Editing a nanobody against phosphoglycolate phosphatase

The target is a bacterial phosphoglycolate phosphatase: MAITTVIFDLDGTITRPFLDFDVIRAEMGLSADAGPILEAMEHMSAEERIHAEQVLLKHENRAVDESILNDGTRRTLDALRRRGINIGILTRNKRENAQAVAKKHNLAFDAIVDRQDGPAKPDAFGVLRLCEIFAAKPSETLVVGDFLYDLLSAKAANATSVLLKNSEKTQKFAEYADFTITSLDEILHIIDNMDDNTERATDV

The starting nanobody, numbered sequentially along its chain, is: EVQLVESGGGLVQAGGSLRLFCAASGFIFIYDPMAWLRQAPGKRREWVALIYGETLRLYADSVKDRFTISRDNAKNTVSLQMNSLKPEDTAIYFCARTDSSGNTLWGQGTQVTVSS

This is the structural model for those sequences.
Amino acid sequence: MAITTVIFDLDGTITRPFLDFDVIRAEMGLSADAGPILEAMEHMSAEERIHAEQVLLKHENRAVDESILNDGTRRTLDALRRRGINIGILTRNKRENAQAVAKKHNLAFDAIVDRQDGPAKPDAFGVLRLCEIFAAKPSETLVVGDFLYDLLSAKAANATSVLLKNSEKTQKFAEYADFTITSLDEILHIIDNMDDNTERATDV
Amino acid sequence: EVQLVESGGGLVQAGGSLRLFCAASGFIFIYDPMAWLRQAPGKRREWVALIYGETLRLYADSVKDRFTISRDNAKNTVSLQMNSLKPEDTAIYFCARTDSSGNTLWGQGTQVTVSS
């Protein structure tokens, strides 16, 4: 199936890993086993939530300010744009931070779905929403990320998952991915192979 | 600390059914993905089914419509109902939990053998 859309996670995928969620949970007063930060925040009292939001804002602002692109980010996005392939961002971060990263690094994203648009990863919502925005089928879509939630959101939407292996921890997610890469520009090879072999790649 | 123990494996004829159980010795947060993976002799371990939160249930294409993952929060267990079993389903089945930091906890595995 020809690929018309690539959806990227922001933190750890477009940019090098920076956020340390164990540290963030601890600063929010959460235990190490409290689970994902956004879901944990939904169960907080109003006072607890105000503090948690301030903690999260501090860490996310620093992540933008100190952001460095992953290897291959710029040339991959440039190549996708030259091919007319839609570039989407699906993030558990906020839209403002995705836009700030794009501004800082002179990048362009065609659409962004953030934590306020609907159910967060690993729900299928964000992938399906971006497919709707781009008038693309999930079967024409790659979802690229460095964490298990990215891969699961792709599977939930019937899109193709690509794991960026940027640490020893992320290697263990390979069992959940359709493809694994170590640099973003490797997705161009994946796209070329899928375009050339669409009828032969289909298994009945 | 928390441990996962699989059970329910065994020998079954092709076309038969089997139910696997994964019991946790302690608390498992429902938003930590719980998965079944399997490893056949000489093959890489592969993902089979996953449950997350209240409603998300995902399956590998090879088992879709034959296997059903479910959770019993009162018993702190996750189960895998396996119907219409085929010889290629023969494997050691592992239960796994991935926390929100990306750390994975594994069970010891339970053998499933499907005879033709």
């Amino acid at each position: 199936m020809a690929i018309t859309t690539v959806i990227f996670d922001l933190d750890g995928t477009i940019t090098r890993p920076f956020l340390d969620f164990d540290v963030i949970r601890a600063e929010m007063g959460l235990s190490a086993d409290a689970g994902p930060i956004l879901e944990a925040m939904e169960h907080m009292s109003a006072e607890e939530r105000i503090h948690a939001e301030q903690v999260l804002l501090k860490h996310e602002n620093r992540a933008v300010d100190e952001s460095i692109l992953n290897d291959g980010t710029r040339r991959t996005l440039d190549a996708l744009r030259r091919r007319g392939i839609n570039i989407g961002i699906l993030t558990r971060n906020k839209r403002e931070n995705a836009q700030a990263v794009a501004k800082k690094h002179n990048l362009a994203f065609d659409a962004i779905v953030d934590r306020q648009d609907g159910p967060a990863k690993p729900d299928a919502f964000g992938v399906l929403r971006l497919c709707e925005i781009f008038a693309a089928k999930p079967s024409e879509t790659l979802v690229v990320g460095d964490f298990l939630y990215d891969l699961l959101s792709a599977k939930a939407a019937n899109a193709t998952s690509v794991l960026l292996k940027n640490s020893e921890k992320t290697q263990k997610f390979a069992e959940y991915a359709d493809f694994t890469i170590t640099s973003l520009d490797e997705i161009l090879h994946i796209i070329d192979n899928m375009d050339d072999n669409t009828e032969r790649a289909t298994d009945v | 600390e928390v441990q996962l123990v699989e059970s329910g494996g065994g020998l079954v004829q092709a076309g038969g059914s089997l139910r696997l159980f994964c019991a946790a010795s302690g608390f498992i947060f429902i938003y930590d993905p719980m998965a079944w993976l399997r490893q056949a002799p000489g093959k890489r371990r592969e993902w089979v089914a996953l449950i997350y939160g209240e409603t998300l249930r995902l399956y590998a294409d090879s088992v879709k419509d034959r296997f059903t993952i479910s959770r019993d929060n009162a018993k702190n267990t996750v189960s895998l109902q396996m119907n219409s079993l085929k010889p290629e389903d023969t494997a050691i089945y592992f239960c796994a939990r991935t926390d929100s930091s990306g750390n994975t906890l594994w069970g010891q595995g339970t053998q499933v053998t499907v005879s033709s």

All structures and outcomes here are computed rather than measured, and real binding may differ.

Q: What do S100A and T104E, both in the binder's CDR3 loop, do to the starting design?

A: They are predicted to strengthen binding. Ala100 gives up serine's hydrogen bonds to target Arg25 and Gly35 but still rests on target Gly35 and Pro36. Glu104 reaches target Lys172, where threonine had no lasting partner, and the opposite charges may help. Either edit could be responsible, and both enter the incumbent, the best design so far.

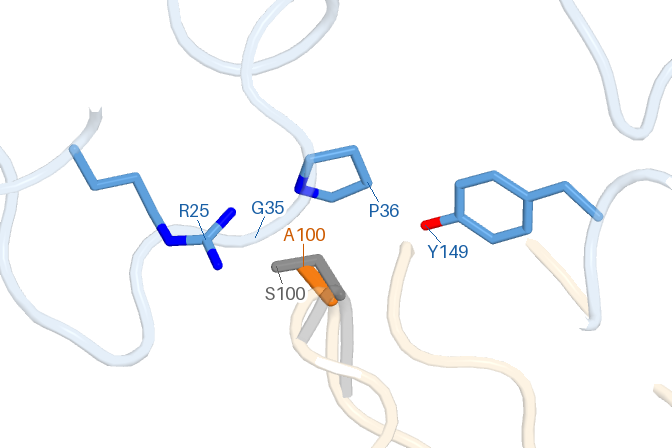
S100A beside target Arg25, Gly35 and Pro36, with the old side chain gray, the new one orange and target residues blue. In every panel, a dashed line is a polar contact in that particular model; a bond that most other predictions lack is treated as absent in the text.

Q: How do P33V in CDR1 and S101N in CDR3 compare with that incumbent?

A: The predicted effect is positive, and both carry forward. Val33 keeps proline's hydrophobic contacts with target Leu148 and Leu152 but leaves Tyr149. Asn101 hydrogen-bonds to target Asp22, Arg25 and Lys169, as serine did. These contacts do not explain the gain.

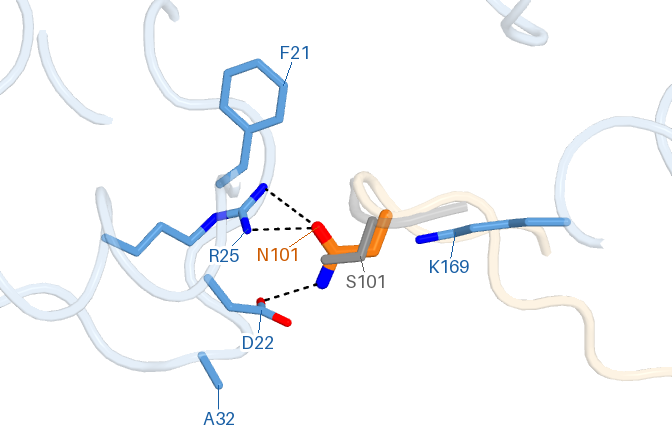
S101N with target Asp22, Arg25 and Lys169.

Q: What follows from Y52V in CDR2 together with N101W?

A: Predicted binding weakens sharply, and the binder cannot be placed reliably. Valine cannot supply tyrosine's hydrogen bond to target Glu39, and tryptophan may be too bulky for the polar site at target Asp22 and Arg25. The incumbent stays.

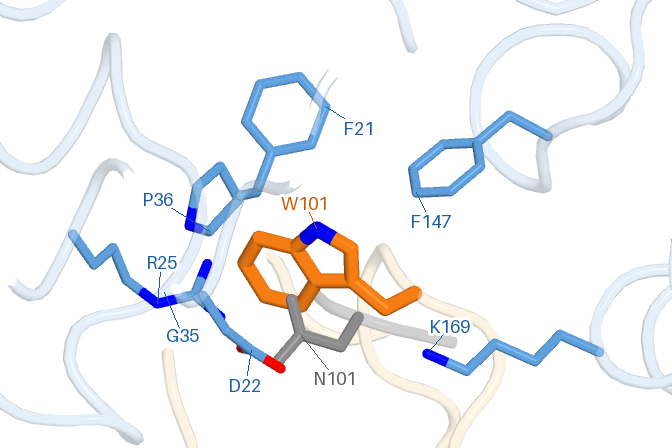
N101W with target Phe21, Asp22, Arg25 and Phe147.

Q: And if Y52W is paired with F29E in CDR1?

A: This round is predicted to strengthen binding and gives a new incumbent. Trp52 trades the hydrogen bond to target Glu39 for one to Tyr149, while lying against target Glu39, Pro122 and Tyr149. Its broader ring may suit this patch, though the edits are not tested apart. Glu29 keeps phenylalanine's contacts with target Ala34 and Gly35 but not Pro36, and binder Phe27 now meets target Asp33.

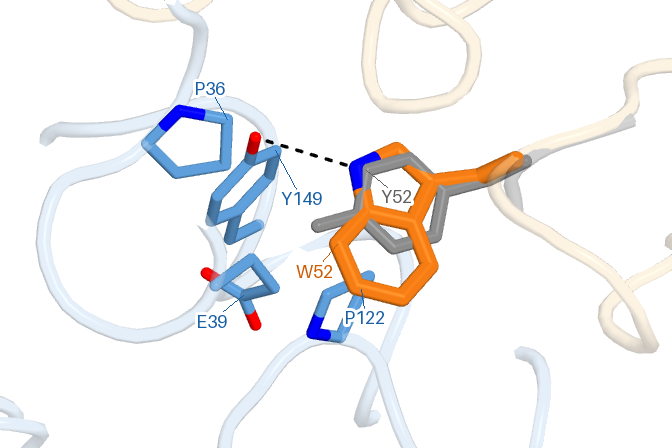
Y52W among target Pro36, Glu39, Pro122 and Tyr149.

Q: What happens with L58T in CDR2 and A100Y?

A: The predicted effect is strongly negative, so neither is kept. Leucine covered target Leu152, Lys155 and Ala156, whereas the shorter Thr58 reaches only Lys155. Tyr100 finds target Phe21, Phe147 and Tyr149 but leaves Gly35. Its bulk may displace CDR1, which lets go of target Asp33 to Gly35.

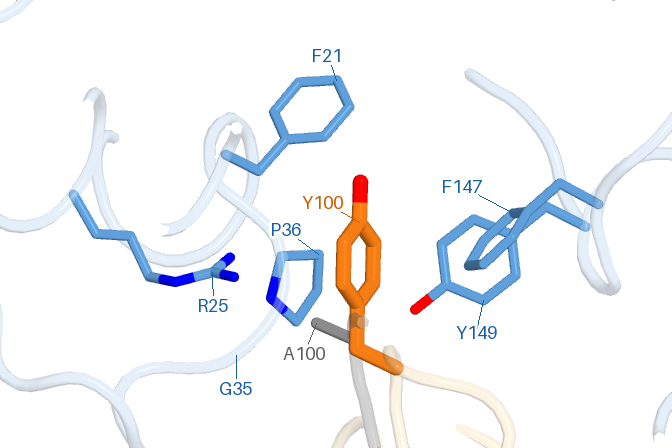
A100Y with target Phe21, Pro36, Phe147 and Tyr149.

Q: How does CDR2 respond to L50T and L56R?

A: Binding is predicted to weaken greatly, and the pair is dropped. Thr50 retains target Leu152 but loses Tyr176. Arg56 exchanges contact with target Pro122 for a salt bridge to Asp123, which apparently cannot repay the loss of hydrophobic surface.

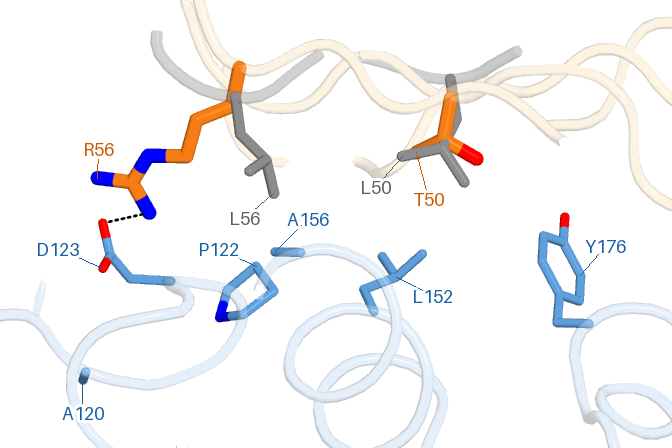
L50T and L56R with target Pro122, Asp123, Leu152 and Tyr176.

Q: What about two aspartates, V33D and N101D?

A: They are predicted to weaken binding severely, leaving no trustworthy model of the complex. In the incumbent's arrangement, Asp33 of the binder would bury a charge against target Leu148 and Leu152, and Asp101 would face the like charge of target Asp22. Either could be costly, and both are discarded.

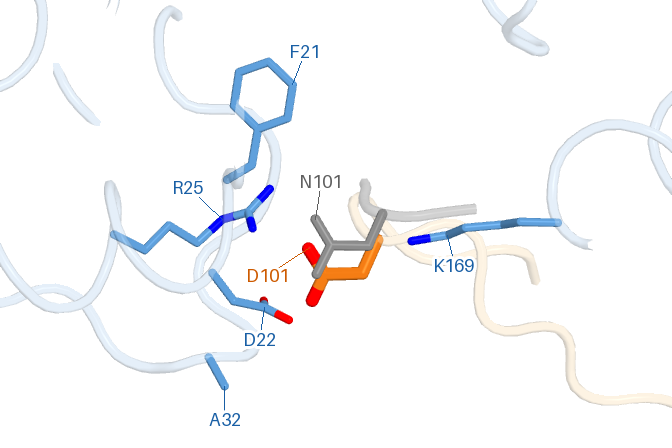
N101D laid onto the earlier design's pose, near target Asp22, Arg25 and Lys169.

Q: Where do F27D in CDR1 and G102P in CDR3 lead?

A: To much weaker predicted binding, so the incumbent holds. Asp27 loses the ring's contact with target Asp33, and binder Glu29 slips off target Ala34 and Gly35. Glycine grazed target Phe147, Lys169, Lys172 and Phe173; Pro102 brushes only Lys172 and may restrict the loop's shape.

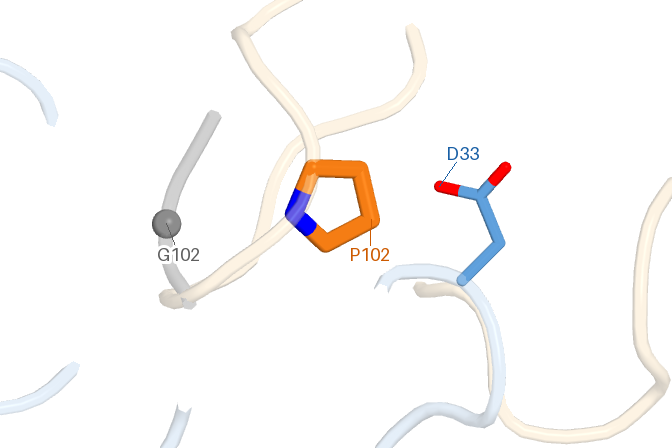
G102P, with the old binder laid onto the new pose and target Asp33 drawn.

Q: What is the effect of Y31G in CDR1 with L50P?

A: It is predicted to be strongly negative, and neither edit survives. Gly31 keeps the backbone hydrogen bond to target Tyr149 but has no ring to lay against target Pro36 and Glu39. Pro50 loses target Tyr176 and may distort its own strand.

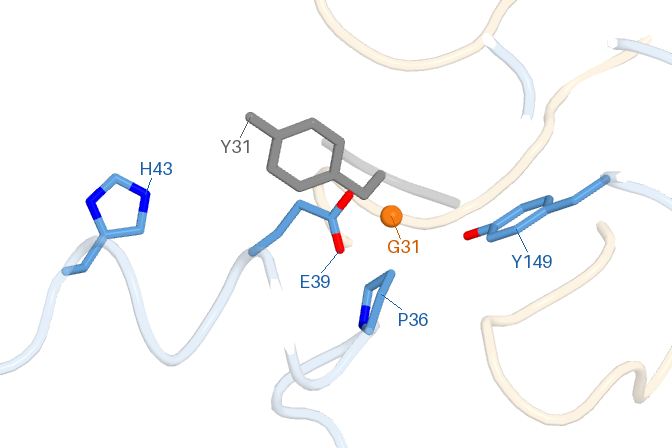
Y31G with target Pro36, Glu39 and Tyr149.

Q: How do Y59F in CDR2 and N103S in CDR3 fare?

A: Predicted binding is essentially unchanged, and the incumbent remains. Either ring at binder position 59 only skims target Lys155, and Ser103 gives up merely glancing contacts with target Lys169 and Lys172. Both positions seem peripheral.

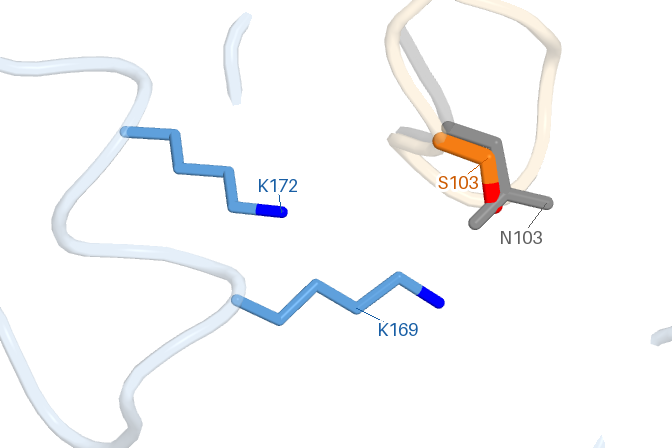
N103S near target Lys169 and Lys172.

Q: What do the neighboring edits A100W and N101Q bring?

A: The predicted effect is negative, and they are set aside. Trp100 adds contacts with target Phe21 and Arg25 and a hydrogen bond to the backbone of target Ala32. The longer Gln101, however, loses the hydrogen bond to target Arg25. The larger pair may disturb a close polar fit.

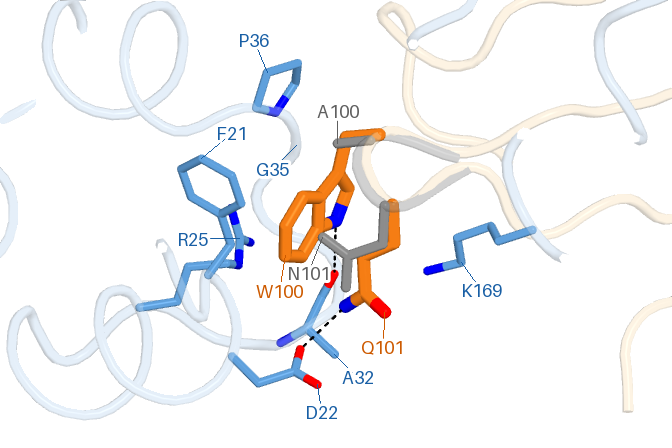
A100W and N101Q with target Phe21, Asp22, Arg25 and Ala32.

Q: Suppose the edits are F27E and G102I?

A: These are predicted to weaken binding and are not retained. Ile102 settles against target Phe147, Lys169 and Phe173, but binder Asn101 loses its backbone hydrogen bond to target Lys169 while gaining a bond to Ala32. Binder Glu27 and Glu29 come away from target Asp33 to Gly35, perhaps through charge repulsion.

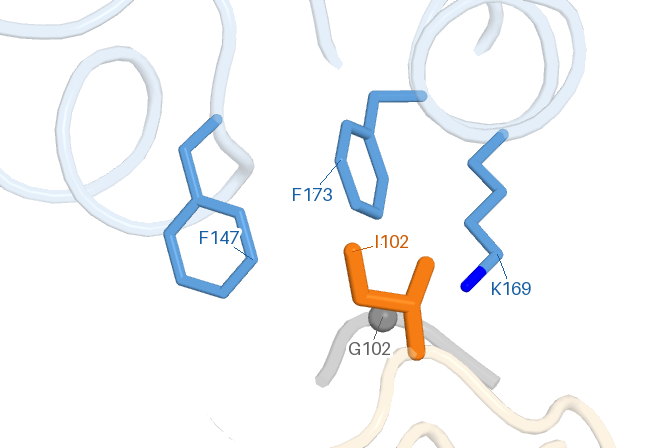
G102I with target Phe147, Lys169 and Phe173.

Q: What comes of L58F with D99R in CDR3?

A: Predicted binding falls steeply, with no dependable placement of the binder, so the incumbent stands. Phe58 may crowd leucine's site on target Leu152, Lys155 and Ala156. Binder Asp99 hardly met target Phe147, so reversing its charge might act through the loop's shape.

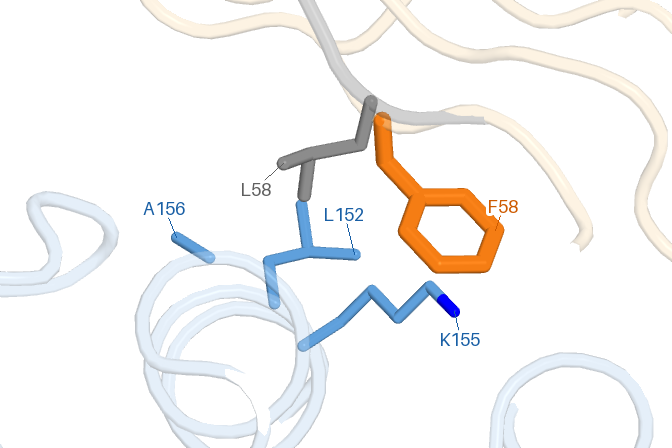
L58F laid onto the earlier design's pose, beside target Leu152, Lys155 and Ala156.

Q: How about L50I and Y59K?

A: The predicted effect is about neutral, and neither is adopted. Ile50 preserves leucine's contacts with target Leu152 and Tyr176, suggesting that a similar hydrophobic side chain will serve. Lys59, like tyrosine, scarcely reaches target Lys155.

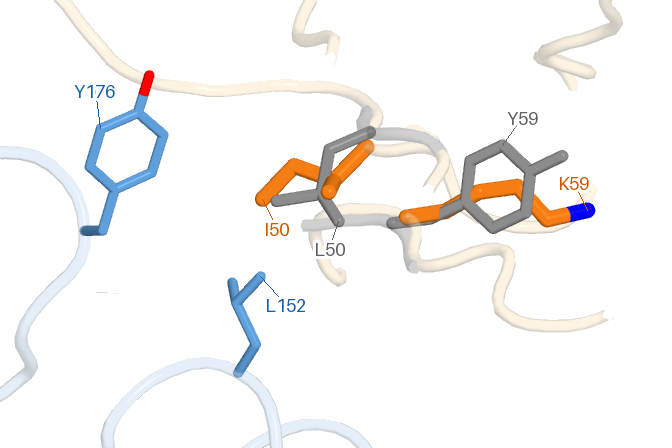
L50I and Y59K with target Leu152 and Tyr176.

Q: What does L58I do alongside G102R?

A: Together they are predicted to weaken binding, leaving the incumbent in place. Ile58 touches the same target residues as leucine, while Arg102 gains a salt bridge to target Asp146 and lies against Phe147 and Phe173. The contacts do not account for the decline; losing glycine's backbone freedom might.

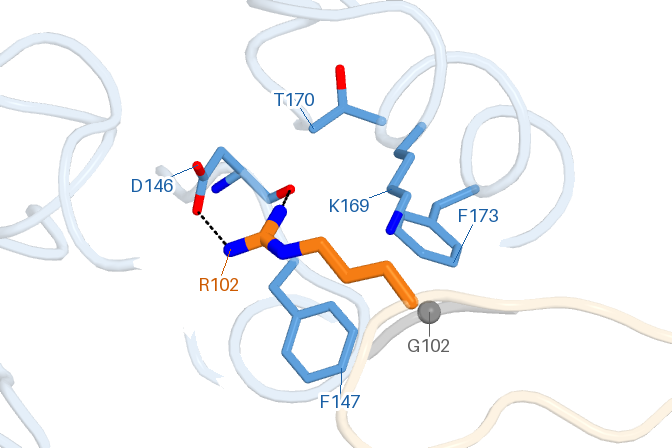
G102R with target Asp146, Phe147 and Phe173.

Q: How does the design respond to V33L plus T98R in CDR3?

A: Binding is predicted to weaken greatly, and both are rejected. Leu33 keeps target Leu148 but swaps Leu152 for Tyr176. Arg98 also keeps target Leu148, adding Phe173 and a hydrogen bond to the backbone of Lys172. The extra bulk may shift the binder, since CDR1 loses target Asp33 to Gly35.

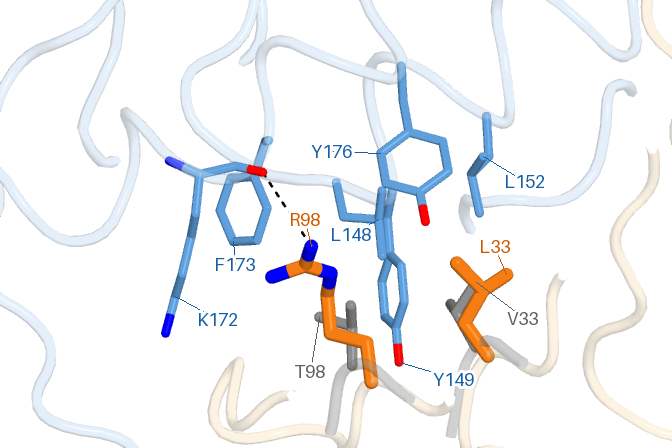
T98R and V33L with target Leu148, Leu152, Lys172, Phe173 and Tyr176.

Q: What results from T98E and D99I?

A: A large negative effect is predicted, so the incumbent is kept. Glu98 gains a salt bridge to target Lys172 but brings charge beside the hydrophobic target Leu148, which may be costly. Ile99 finds no lasting partner, and the binder loses contacts with target Asp33 and Gly35.

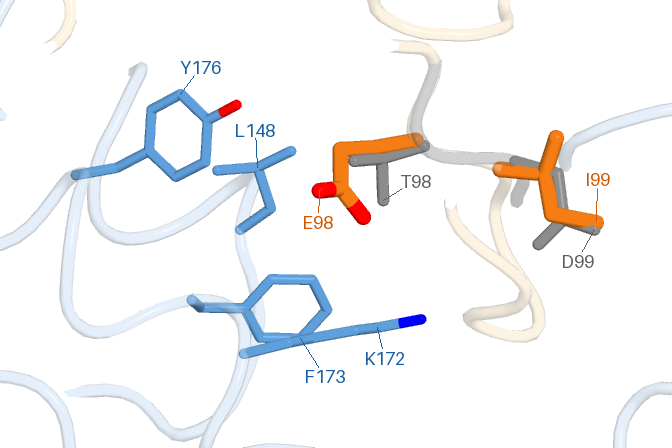
T98E and D99I with target Leu148 and Lys172.

Q: And from D99Y with A100R?

A: This pair is predicted to weaken binding sharply and is not carried forward. Arg100 still lies on target Gly35 and Pro36 but sits close to target Arg25, which probably repels it. Tyr99 makes no stable contact, and CDR1 again releases target Asp33 to Gly35.

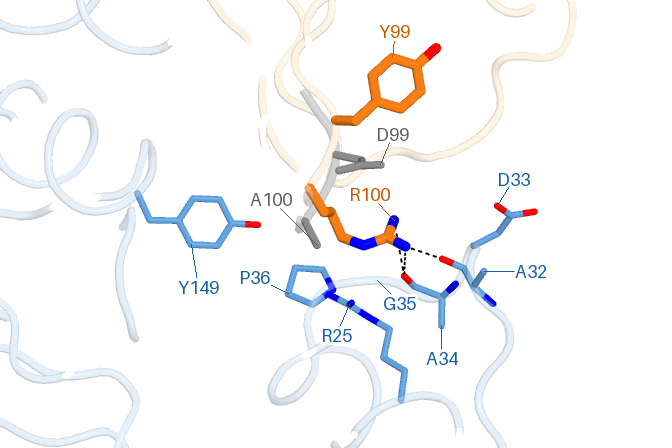
A100R and D99Y with target Arg25, Gly35 and Pro36.

The best design overall comes from the fourth round and carries F29E, P33V, Y52W, S100A, S101N and T104E. It is predicted to bind far more strongly than the starting design, with a confidently modelled interface.

Its sequence is: EVQLVESGGGLVQAGGSLRLFCAASGFIEIYDVMAWLRQAPGKRREWVALIWGETLRLYADSVKDRFTISRDNAKNTVSLQMNSLKPEDTAIYFCARTDANGNELWGQGTQVTVSS

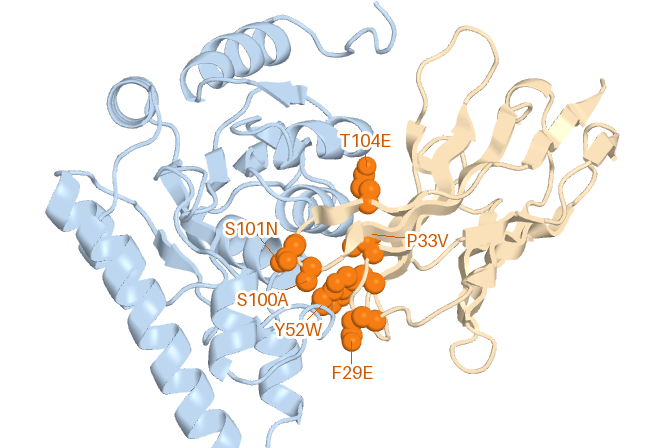
The whole final complex, with the target pale blue, the binder pale orange and the side chains that differ from the start as orange spheres.

Because the edits come in pairs, the preferences of single positions are inferences. The predictions favor hydrophobic cover for the target's helical surface at Leu148, Leu152, Ala156 and Tyr176. On the binder, that means valine at 33, leucine or isoleucine at 50, leucine at 58 and a compact threonine at 98. The unedited binder residues Ala35, Leu37 and Trp47 add to this cover, while Arg45 and Asp61 form salt bridges to target Glu175 and Lys155 respectively.

Toward target Asp33 to Glu39 and Pro122, the predictions favor binder rings at 27, 31 and 52, with leucine at 56. In CDR3 they favor a small alanine at 100, a short neutral asparagine at 101 for target Asp22 and Arg25, and glycine at 102, with Asp99 retained and Glu104 beside target Lys172. Binder positions 59 and 103 appear tolerant of the edits tried.

The predictions disfavor bulk at binder positions 100 to 102, acidic residues at 27 or 101, and charged or polar replacements against the target's leucines. A new salt bridge is not enough on its own: every variant that gains one is predicted to bind more weakly than its incumbent.